A phenylalanine on an exposed strand, flanked by a proline and an isoleucine, marks the site addressed here on a Flavobacteriaceae protein containing a proteinase inhibitor I42 (chagasin) domain. The binder is an antibody Fv. All structures and changes in binding are computed, and none is measured.

Target: MLSIGLVTIGCGRPITKNDNGRIIELSEDDVFTIKLKEPVQSEYEWSIVSKNNHIKLTEPIIRNDTDISTEFTFEFKTVGTGEDFLKLVYTNGPFIKDSFELRVIVGTIGRIEANER

Starting design: VH: QVQLVQSGAEVKETGESLNISCKVSGNNFDFYSYSWVRQMPGNGLEWMGRIYLLFNKINYRPSFQGHVTISADKSTSTAYLQWRSLKASDTAMYYCARKPIYEVDEDDEDDGEDIWGQGTMVTVSS VL: EIVMTQSPLTLPVTPGAPASISCRSSQSLVHVDGLSVLDWYLQKPGQSPQLLIYLASNRASGVPDRFSGSGSGTDFTLKISRVEAEDVGVYYCMQFKGQSDFGQGTRLEIK

In silico complex, binder last:
Amino acid sequence: MLSIGLVTIGCGRPITKNDNGRIIELSEDDVFTIKLKEPVQSEYEWSIVSKNNHIKLTEPIIRNDTDISTEFTFEFKTVGTGEDFLKLVYTNGPFIKDSFELRVIVGTIGRIEANER
Amino acid sequence: QVQLVQSGAEVKETGESLNISCKVSGNNFDFYSYSWVRQMPGNGLEWMGRIYLLFNKINYRPSFQGHVTISADKSTSTAYLQWRSLKASDTAMYYCARKPIYEVDEDDEDDGEDIWGQGTMVTVSS
Amino acid sequence: EIVMTQSPLTLPVTPGAPASISCRSSQSLVHVDGLSVLDWYLQKPGQSPQLLIYLASNRASGVPDRFSGSGSGTDFTLKISRVEAEDVGVYYCMQFKGQSDFGQGTRLEIK
């Protein structure tokens, strides 16, 4: 189940900036959510810059603005077994302010047999 | 020393396709944006579009959207400008140019390393 | 689209005299972090354009200190403190806040 050095994140808990650089392990047809919160800044956006074969967005990126913050929500579904290196960037035009990375390991329904790294 | 070396001059007819290239020497191809700029004979500079490799994003001037395609190949450090069907009004000099992507914490400045290719003359006859 | 308007369009200058080129944008070029996303280029006869000034006021590497840029928002100025023969060419401002737009160009000539 858990491997040495791996963190398994169950369904339903959003992934946040505190999870940057982590490894998550999921089954096929799992869903997961990334929520990235920023101070109110009307012109920067988080976006996906990695090319991924085993996860896909299920809906457009959601931006929710409040008086004190902006939150970006990414809803993903796993597709087929394998490994993706997800990268998001926080940019406006030619400027980059932040990045987020997540290694996603997708196994067969039930368990990943060769997972470990 | 970084250079942007463009493919050679082209003489084409209307309706033909064309792919011109811009090969970048040196490291860090991914950390810049690459623009294509048109200069019609006797005229000024006109920005056509830009590819951000780091952001995996392409911006086009609307008048060129659908008429040209901008792309890049990371394995060969080459940017491309492509036409599916040339028009006589495509006769011009075409430049590629790179611009830095600016990191907000800016202690390590990129110092304006814009570099331009030598240009590719495209002549389209009807 | 941001309309970039340069003046003058032709600038005859006596060698050694100062020169000033104006660039105005139809919208503010101030980025949310306070930087103005405007560059200045020189295209010498028969050559590719070369960067002179980036982000409104920063000289590019190798550009002589007689060139300076100033301004913010919608009004920008390129100054040459003492024009030399090698400064002949067409000067362009360019905005890059989203897409990019060049000014019409200013042709600097020695008279």
């Amino acid at each position: 189940m858990l491997s040495i050095g791996l963190v398994t994140i169950g369904c339903g808990r959003p992934i946040t900036k505190n999870d940057n650089g982590r490894i998550i392990e999921l089954s096929e047809d799992d869903v997961f959510t990334i929520k990235l919160k920023e101070p109110v800044q009307s012109e920067y956006e988080w976006s996906i810059v990695s090319k991924n074969n085993h996860i896909k967005l299920t809906e457009p990126i959601i931006r929710n603005d409040t008086d004190i913050s902006t939150e970006f929500t990414f809803e993903f579904k796993t597709v087929g077994t394998g490994e993706d290196f997800l990268k998001l960037v926080y940019t406006n035009g030619p400027f980059i302010k932040d990045s987020f990375e997540l290694r996603v390991i997708v196994g067969t329904i039930g368990r990943i047999e060769a997972n470990e790294r | 020393q970084v250079q942007l070396v463009q493919s050679g001059a082209e003489v084409k007819e209307t309706g033909e396709s064309l792919n011109i290239s811009c090969k970048v020497s040196g490291n860090n191809f991914d950390f810049y944006s690459y623009s294509w700029v048109r200069q019609m004979p006797g005229n000024g500079l006109e920005w056509m579009g830009r590819i951000y490799l780091l952001f995996n994003k392409i911006n086009y001037r609307p008048s060129f959207q659908g008429h040209v395609t901008i792309s890049a190949d990371k394995s060969t450090s080459t940017a491309y400008l492509q036409w599916r069907s040339l028009k006589a009004s495509d006769t011009a000099m075409y430049y590629c140019a790179r611009k830095p992507i600016y990191e907000v914490d800016e202690d390590d400045e990129d110092d304006g390393e814009d570099i331009w290719g030598q240009g590719t003359m495209v002549t389209v006859s009807s | 689209e941001i309309v970039m308007t340069q003046s003058p369009l032709t600038l005859p200058v006596t060698p050694g005299a100062p020169a000033s080129i104006s660039c105005r944008s139809s919208q503010s070029l101030v980025h949310v972090d306070g930087l103005s996303v405007l560059d200045w280029y020189l295209q010498k006869p028969g050559q590719s354009p070369q960067l002179l000034i980036y982000l409104a006021s920063n000289r590019a590497s190798g550009v002589p200190d007689r060139f300076s840029g100033s301004g913010s928002g919608t009004d920008f100025t390129l100054k040459i403190s003492r024009v030399e023969a090698e400064d002949v060419g067409v000067y362009y401002c360019m905005q890059f806040k989203g897409q990019s737009d060049f000014g019409q160009g200013t042709r600097l000539e020695i008279k």

Numbering is sequential along each chain, with binder residues marked heavy or light. Initially, heavy Y102 and V104 pair with the target's backbone at P94 and I96, light-chain side chains gather around target F95, and light D33 forms a salt bridge with target K97. Each design is compared with the baseline, the best design so far.

Heavy L54K + light H31Y is predicted to be severely damaging. Heavy L54 only grazes the target, whereas light H31 lies against target Y44, N92 and F95 and hydrogen-bonds to N92. Tyrosine may be too large there, but the variant has no reliable pose to show this.

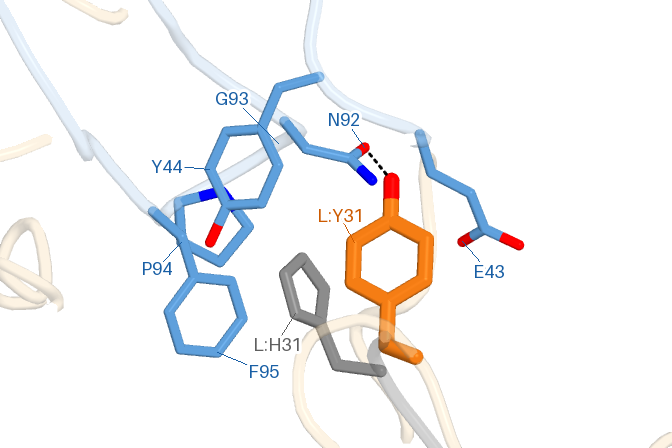
Light H31Y is shown near target Y44, N92 and F95, with the old side chain gray, the new one orange and target residues blue. The close-ups each come from a single predicted structure, whose polar contacts are dashed; some don't hold up in repeat predictions, and the text doesn't count them.

With heavy F55V + light V37Y, predicted affinity falls sharply. Heavy F55 rests on target T91 and I96, and light V37 on target F95. The variant cannot be placed with confidence, so crowding of F95 by the new tyrosine is only a possibility.

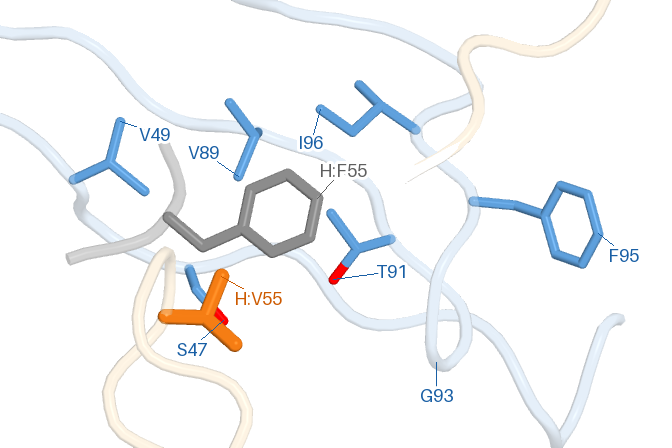
Heavy F55V is shown with target V49, T91 and I96.

Predicted affinity falls for heavy Y102V + light V32I + light K97Y. Besides its backbone bonds, heavy Y102 lays its ring against target F95, a contact valine would probably reduce. Light V32 meets target E43 and Y44, and light K97 skims target G93 and P94. The new contacts are uncertain.

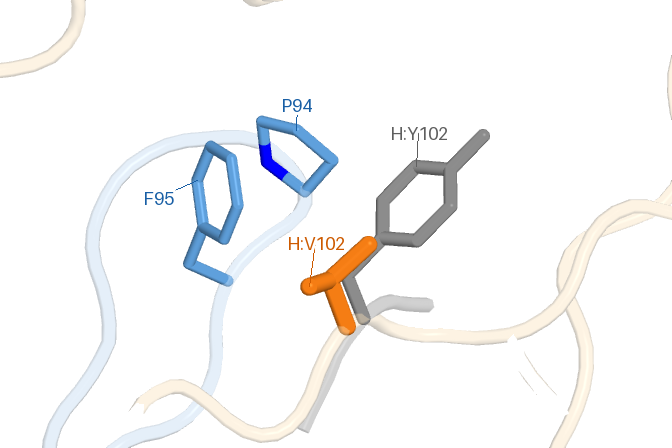
Heavy Y102V is shown beside target P94 and F95.

Light D33T + light K97V is predicted to be highly damaging. Light D33 hydrogen-bonds to target Y44 and pairs with the charge of target K97. No dependable pose emerges, but neutral threonine cannot form that salt bridge, a likelier cost than losing the marginal contact of light K97.

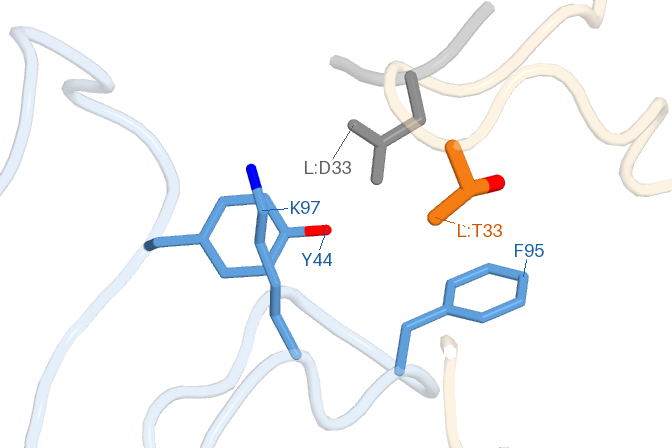
Light D33T is shown with target Y44, F95 and K97.

Heavy L54T + light F96I lowers predicted affinity. Heavy T54 still brushes target V49, light I96 still contacts target P94, and heavy N56 gains a hydrogen bond to the target's V49 backbone. These contacts do not explain the decline, although aromatic rings generally stack well on proline.

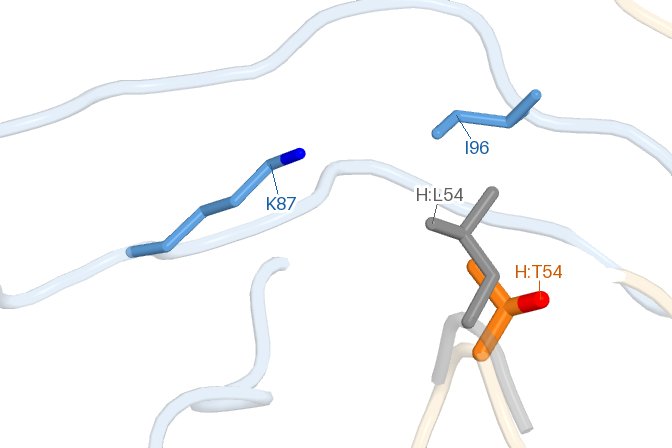
Heavy L54T is shown near target K87 and I96.

For heavy Y102S + heavy V104A + light F96R, the predicted loss is large. The original side chains cover target P94, F95 and K97. Shrinking the heavy-chain pair and putting a charge beside the proline plausibly strips away nonpolar packing, though the resulting arrangement is unresolved.

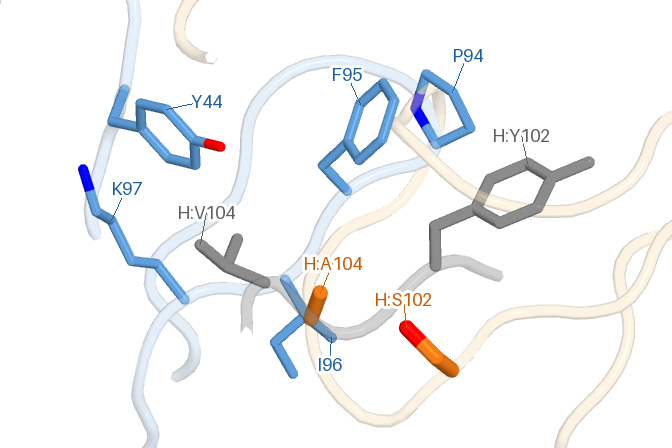
Heavy V104A and Y102S are laid onto the earlier design's pose beside target P94, F95, I96 and K97.

Heavy F55N + light L35I is predicted to be advantageous and becomes the baseline. Heavy N55 trades packing on target T91 and I96 for glancing contact with S47, V49 and T91, while light I35 stays on target F95. Heavy I101 gains contact with target P94 and F95, although heavy N56 leaves target V49 and light H31 loses its bond to the target's N92 backbone. A smaller, polar residue may suit the serine and threonine nearby, but neither replacement is isolated.

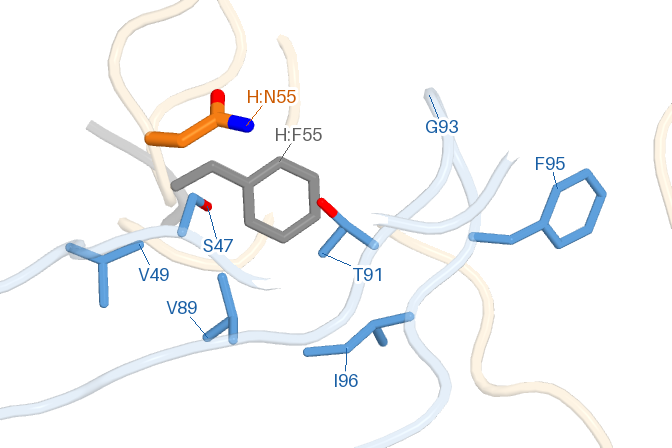
Heavy F55N is shown with target S47, V49, T91 and I96.

Predicted affinity falls steeply with heavy Y52T + heavy P100V + heavy Y102R. Heavy Y52 sits on target G93, heavy P100 just reaches target P94, and heavy Y102 lies along the strand. Losing both rings and the proline's rigidity may undo this fit, but there is no trustworthy pose to confirm it.

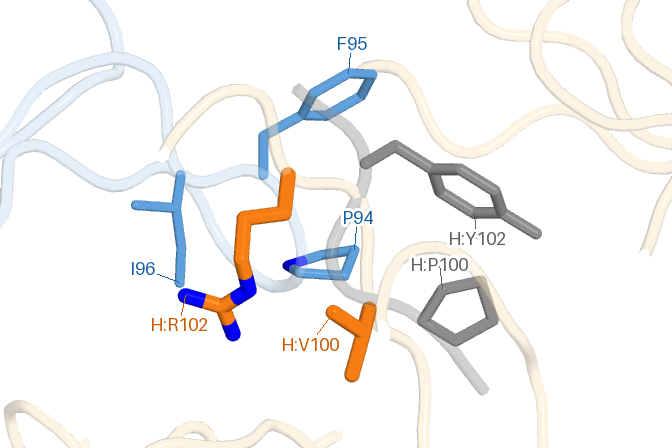
Heavy Y102R and P100V are shown near target P94, F95 and I96.

With heavy E113D + light H31N, predicted affinity rises, and both replacements are kept. Light H31 rests against target N92 and F95, whereas asparagine only grazes F95. Heavy position 113 has no lasting target contact before or after. The contacts offer no clear reason for the gain.

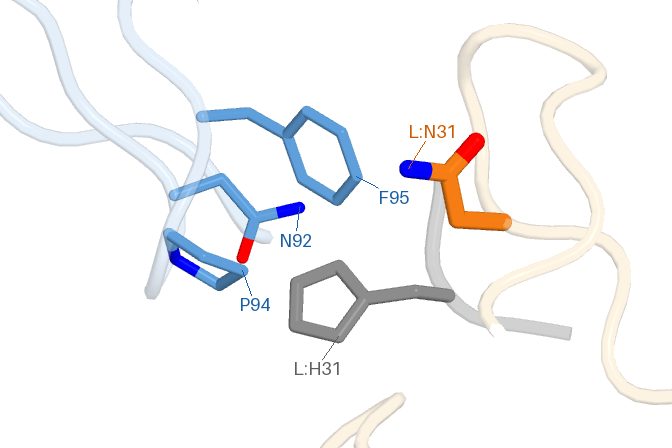
Light H31N is shown with target N92, P94 and F95.

Heavy Y52F + heavy N55L is predicted to be tolerated, leaving the baseline unchanged. Heavy F52 keeps the contacts with target G93 and P94, suggesting that the hydroxyl is dispensable. Heavy L55 sits more firmly on target T91 than asparagine does, without net benefit.

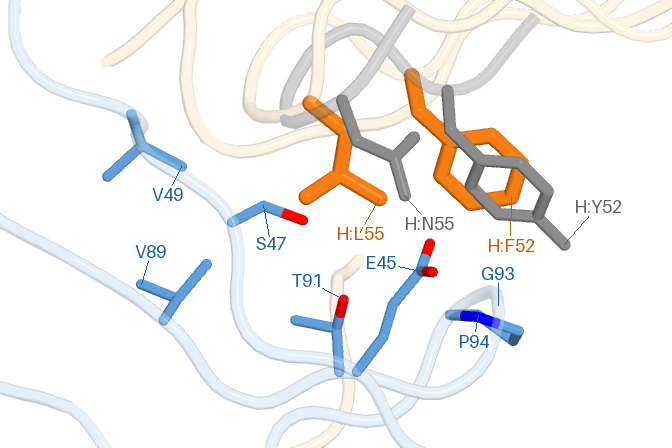
Heavy N55L and Y52F are shown near target S47, T91, G93 and P94.

A large fall in predicted affinity follows heavy L54V + heavy Y102M + light N31I. Heavy V54 loosens the contact with target V49. However, heavy M102 preserves the backbone bonds, it and light I31 both lie on target F95, and further light-chain contacts appear. A loss this size is not evident from the contacts.

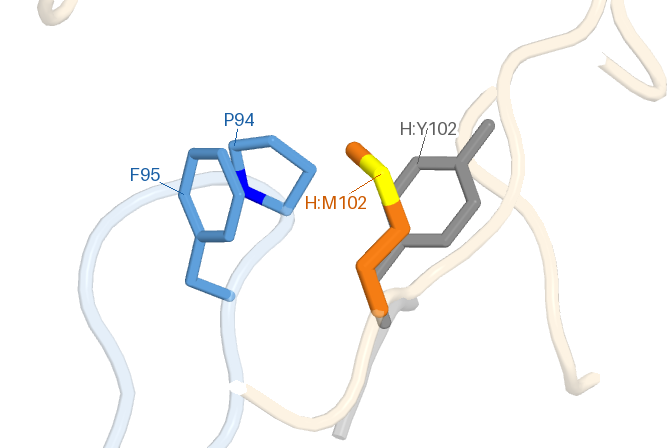
Heavy Y102M is shown beside target P94 and F95.

Heavy I101L + heavy D111G + light Q99L raises predicted affinity and gives the next baseline. Leucine at heavy 101 covers target P94 and I96 as isoleucine does, and heavy Y102 now also reaches P94. The other replaced positions make no stable target contact. A better-seated heavy CDR3 loop is plausible, whether through leucine's shape or glycine's flexibility.

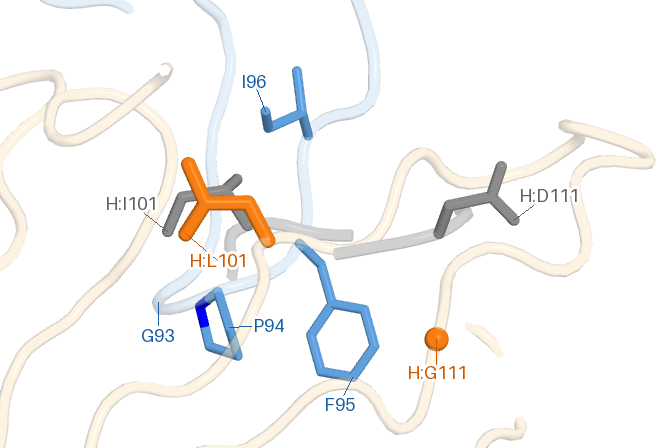
Heavy I101L and D111G are shown with target P94, F95 and I96.

Heavy L54K + heavy Y102F is predicted to be strongly damaging. Heavy F102 retains the tyrosine's backbone bonds and packing. At heavy 54, a leucine on target V49 and V89 gives way to a lysine on V49 and I96. A charge on this nonpolar patch is a likely cost, though the missing hydroxyl may also matter.

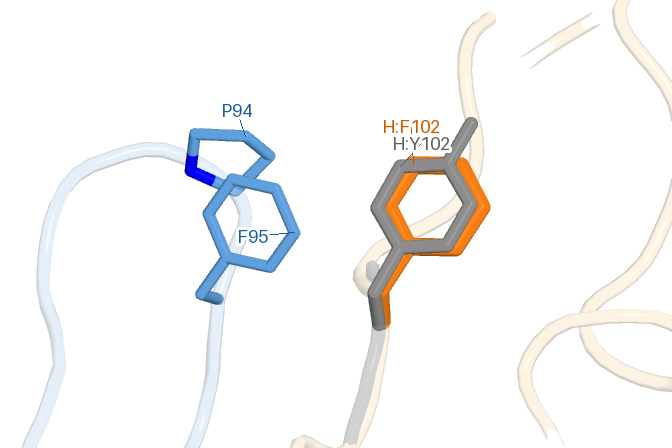
Heavy Y102F is shown beside target P94 and F95.

Predicted affinity holds about level with heavy D108F + heavy D110N, which is not carried forward. Neither aspartate engages the target steadily. Afterwards heavy F108 merely brushes target F95 and heavy N110 remains unengaged, consistent with a peripheral stretch of loop.

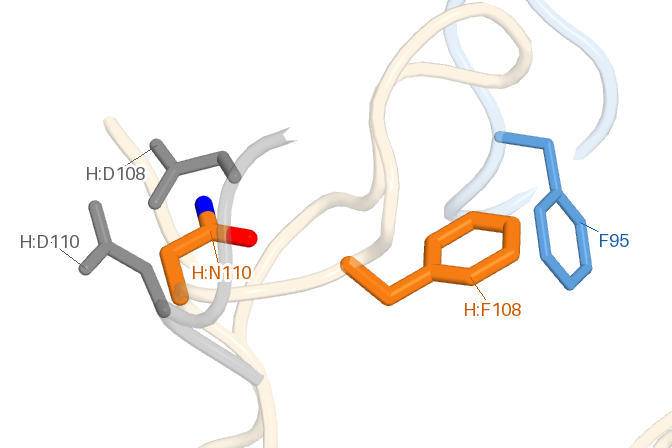
Heavy D108F and D110N are shown with target F95, the old binder laid onto the new pose.

For light V32L + light D33M, predicted affinity falls markedly. Light M33 loses the hydrogen bond to target Y44 and the salt bridge to target K97, while light L32 keeps target E43 but leaves Y44. Heavy V104 and light L55 also come away from target F95. Together with the design containing light D33T, this suggests that the aspartate anchors this side of the interface.

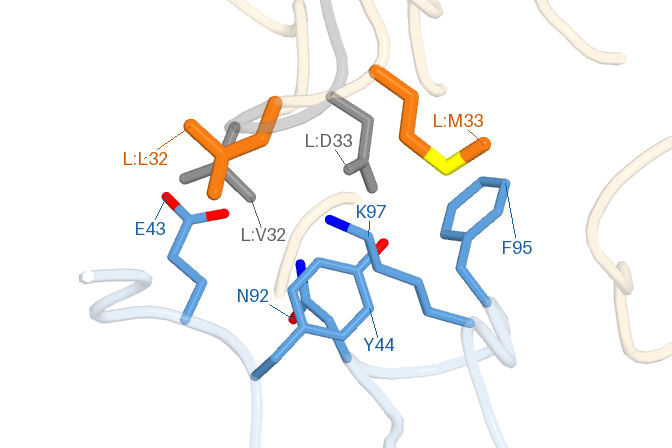
Light D33M and V32L are shown near target E43, Y44 and K97.

Heavy L53P + light G98K is predicted to be tolerated, and the baseline stands. Neither position holds a target contact in either form. Heavy N55 gains a hydrogen bond to target S47, perhaps offsetting the lost packing of heavy L54 on target V89 and light L55 on target F95.

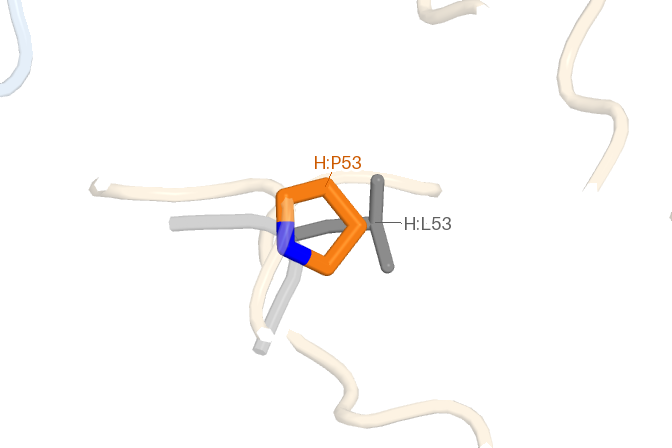
Heavy L53P is shown with no target residue close enough to draw.

The best design overall carries heavy F55N + I101L + D111G + E113D and light H31N + L35I + Q99L. Its predicted affinity is far above that of the start, and its interface is modelled with moderate confidence.

Final design: VH: QVQLVQSGAEVKETGESLNISCKVSGNNFDFYSYSWVRQMPGNGLEWMGRIYLLNNKINYRPSFQGHVTISADKSTSTAYLQWRSLKASDTAMYYCARKPLYEVDEDDEDGGDDIWGQGTMVTVSS VL: EIVMTQSPLTLPVTPGAPASISCRSSQSLVNVDGISVLDWYLQKPGQSPQLLIYLASNRASGVPDRFSGSGSGTDFTLKISRVEAEDVGVYYCMQFKGLSDFGQGTRLEIK

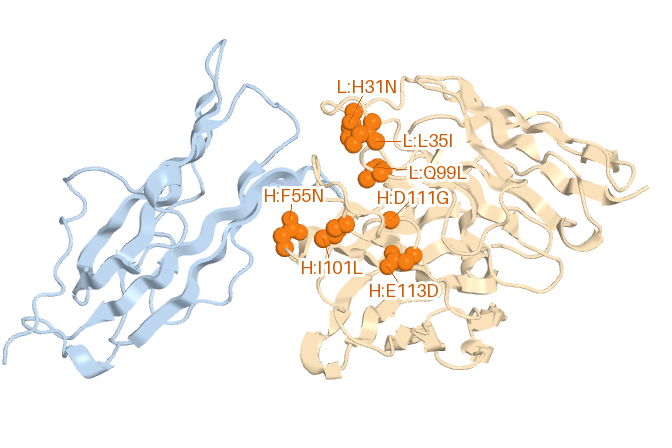
The final complex is shown with the target pale blue, the binder pale orange and side chains that differ from the start as orange spheres.

The predictions favor a binder that pairs with the target's backbone at P94 and I96, through heavy Y102 and V104, and encloses that strand in nonpolar side chains. Those residues and light I35, V37 and L55 surround target F95, while heavy L101 and the rings of heavy Y52 and light F96 cover target P94. On the flanks, the favored arrangement has heavy L54 on target V49 and V89, light V32 on target E43 and Y44, and the carboxylate of light D33 at target Y44 and K97. Heavy K57 adds a salt bridge to target E45, though its value is untested.

Asparagine fits at light 31, and either asparagine or leucine at heavy 55, so more contact is not always better. Because every replacement comes with others, single-position preferences remain inferences. Within that limit, the predictions argue against neutralizing light D33, shortening or charging heavy L54, replacing heavy Y102, removing the ring of light F96, or putting tyrosine at light 31 or 37.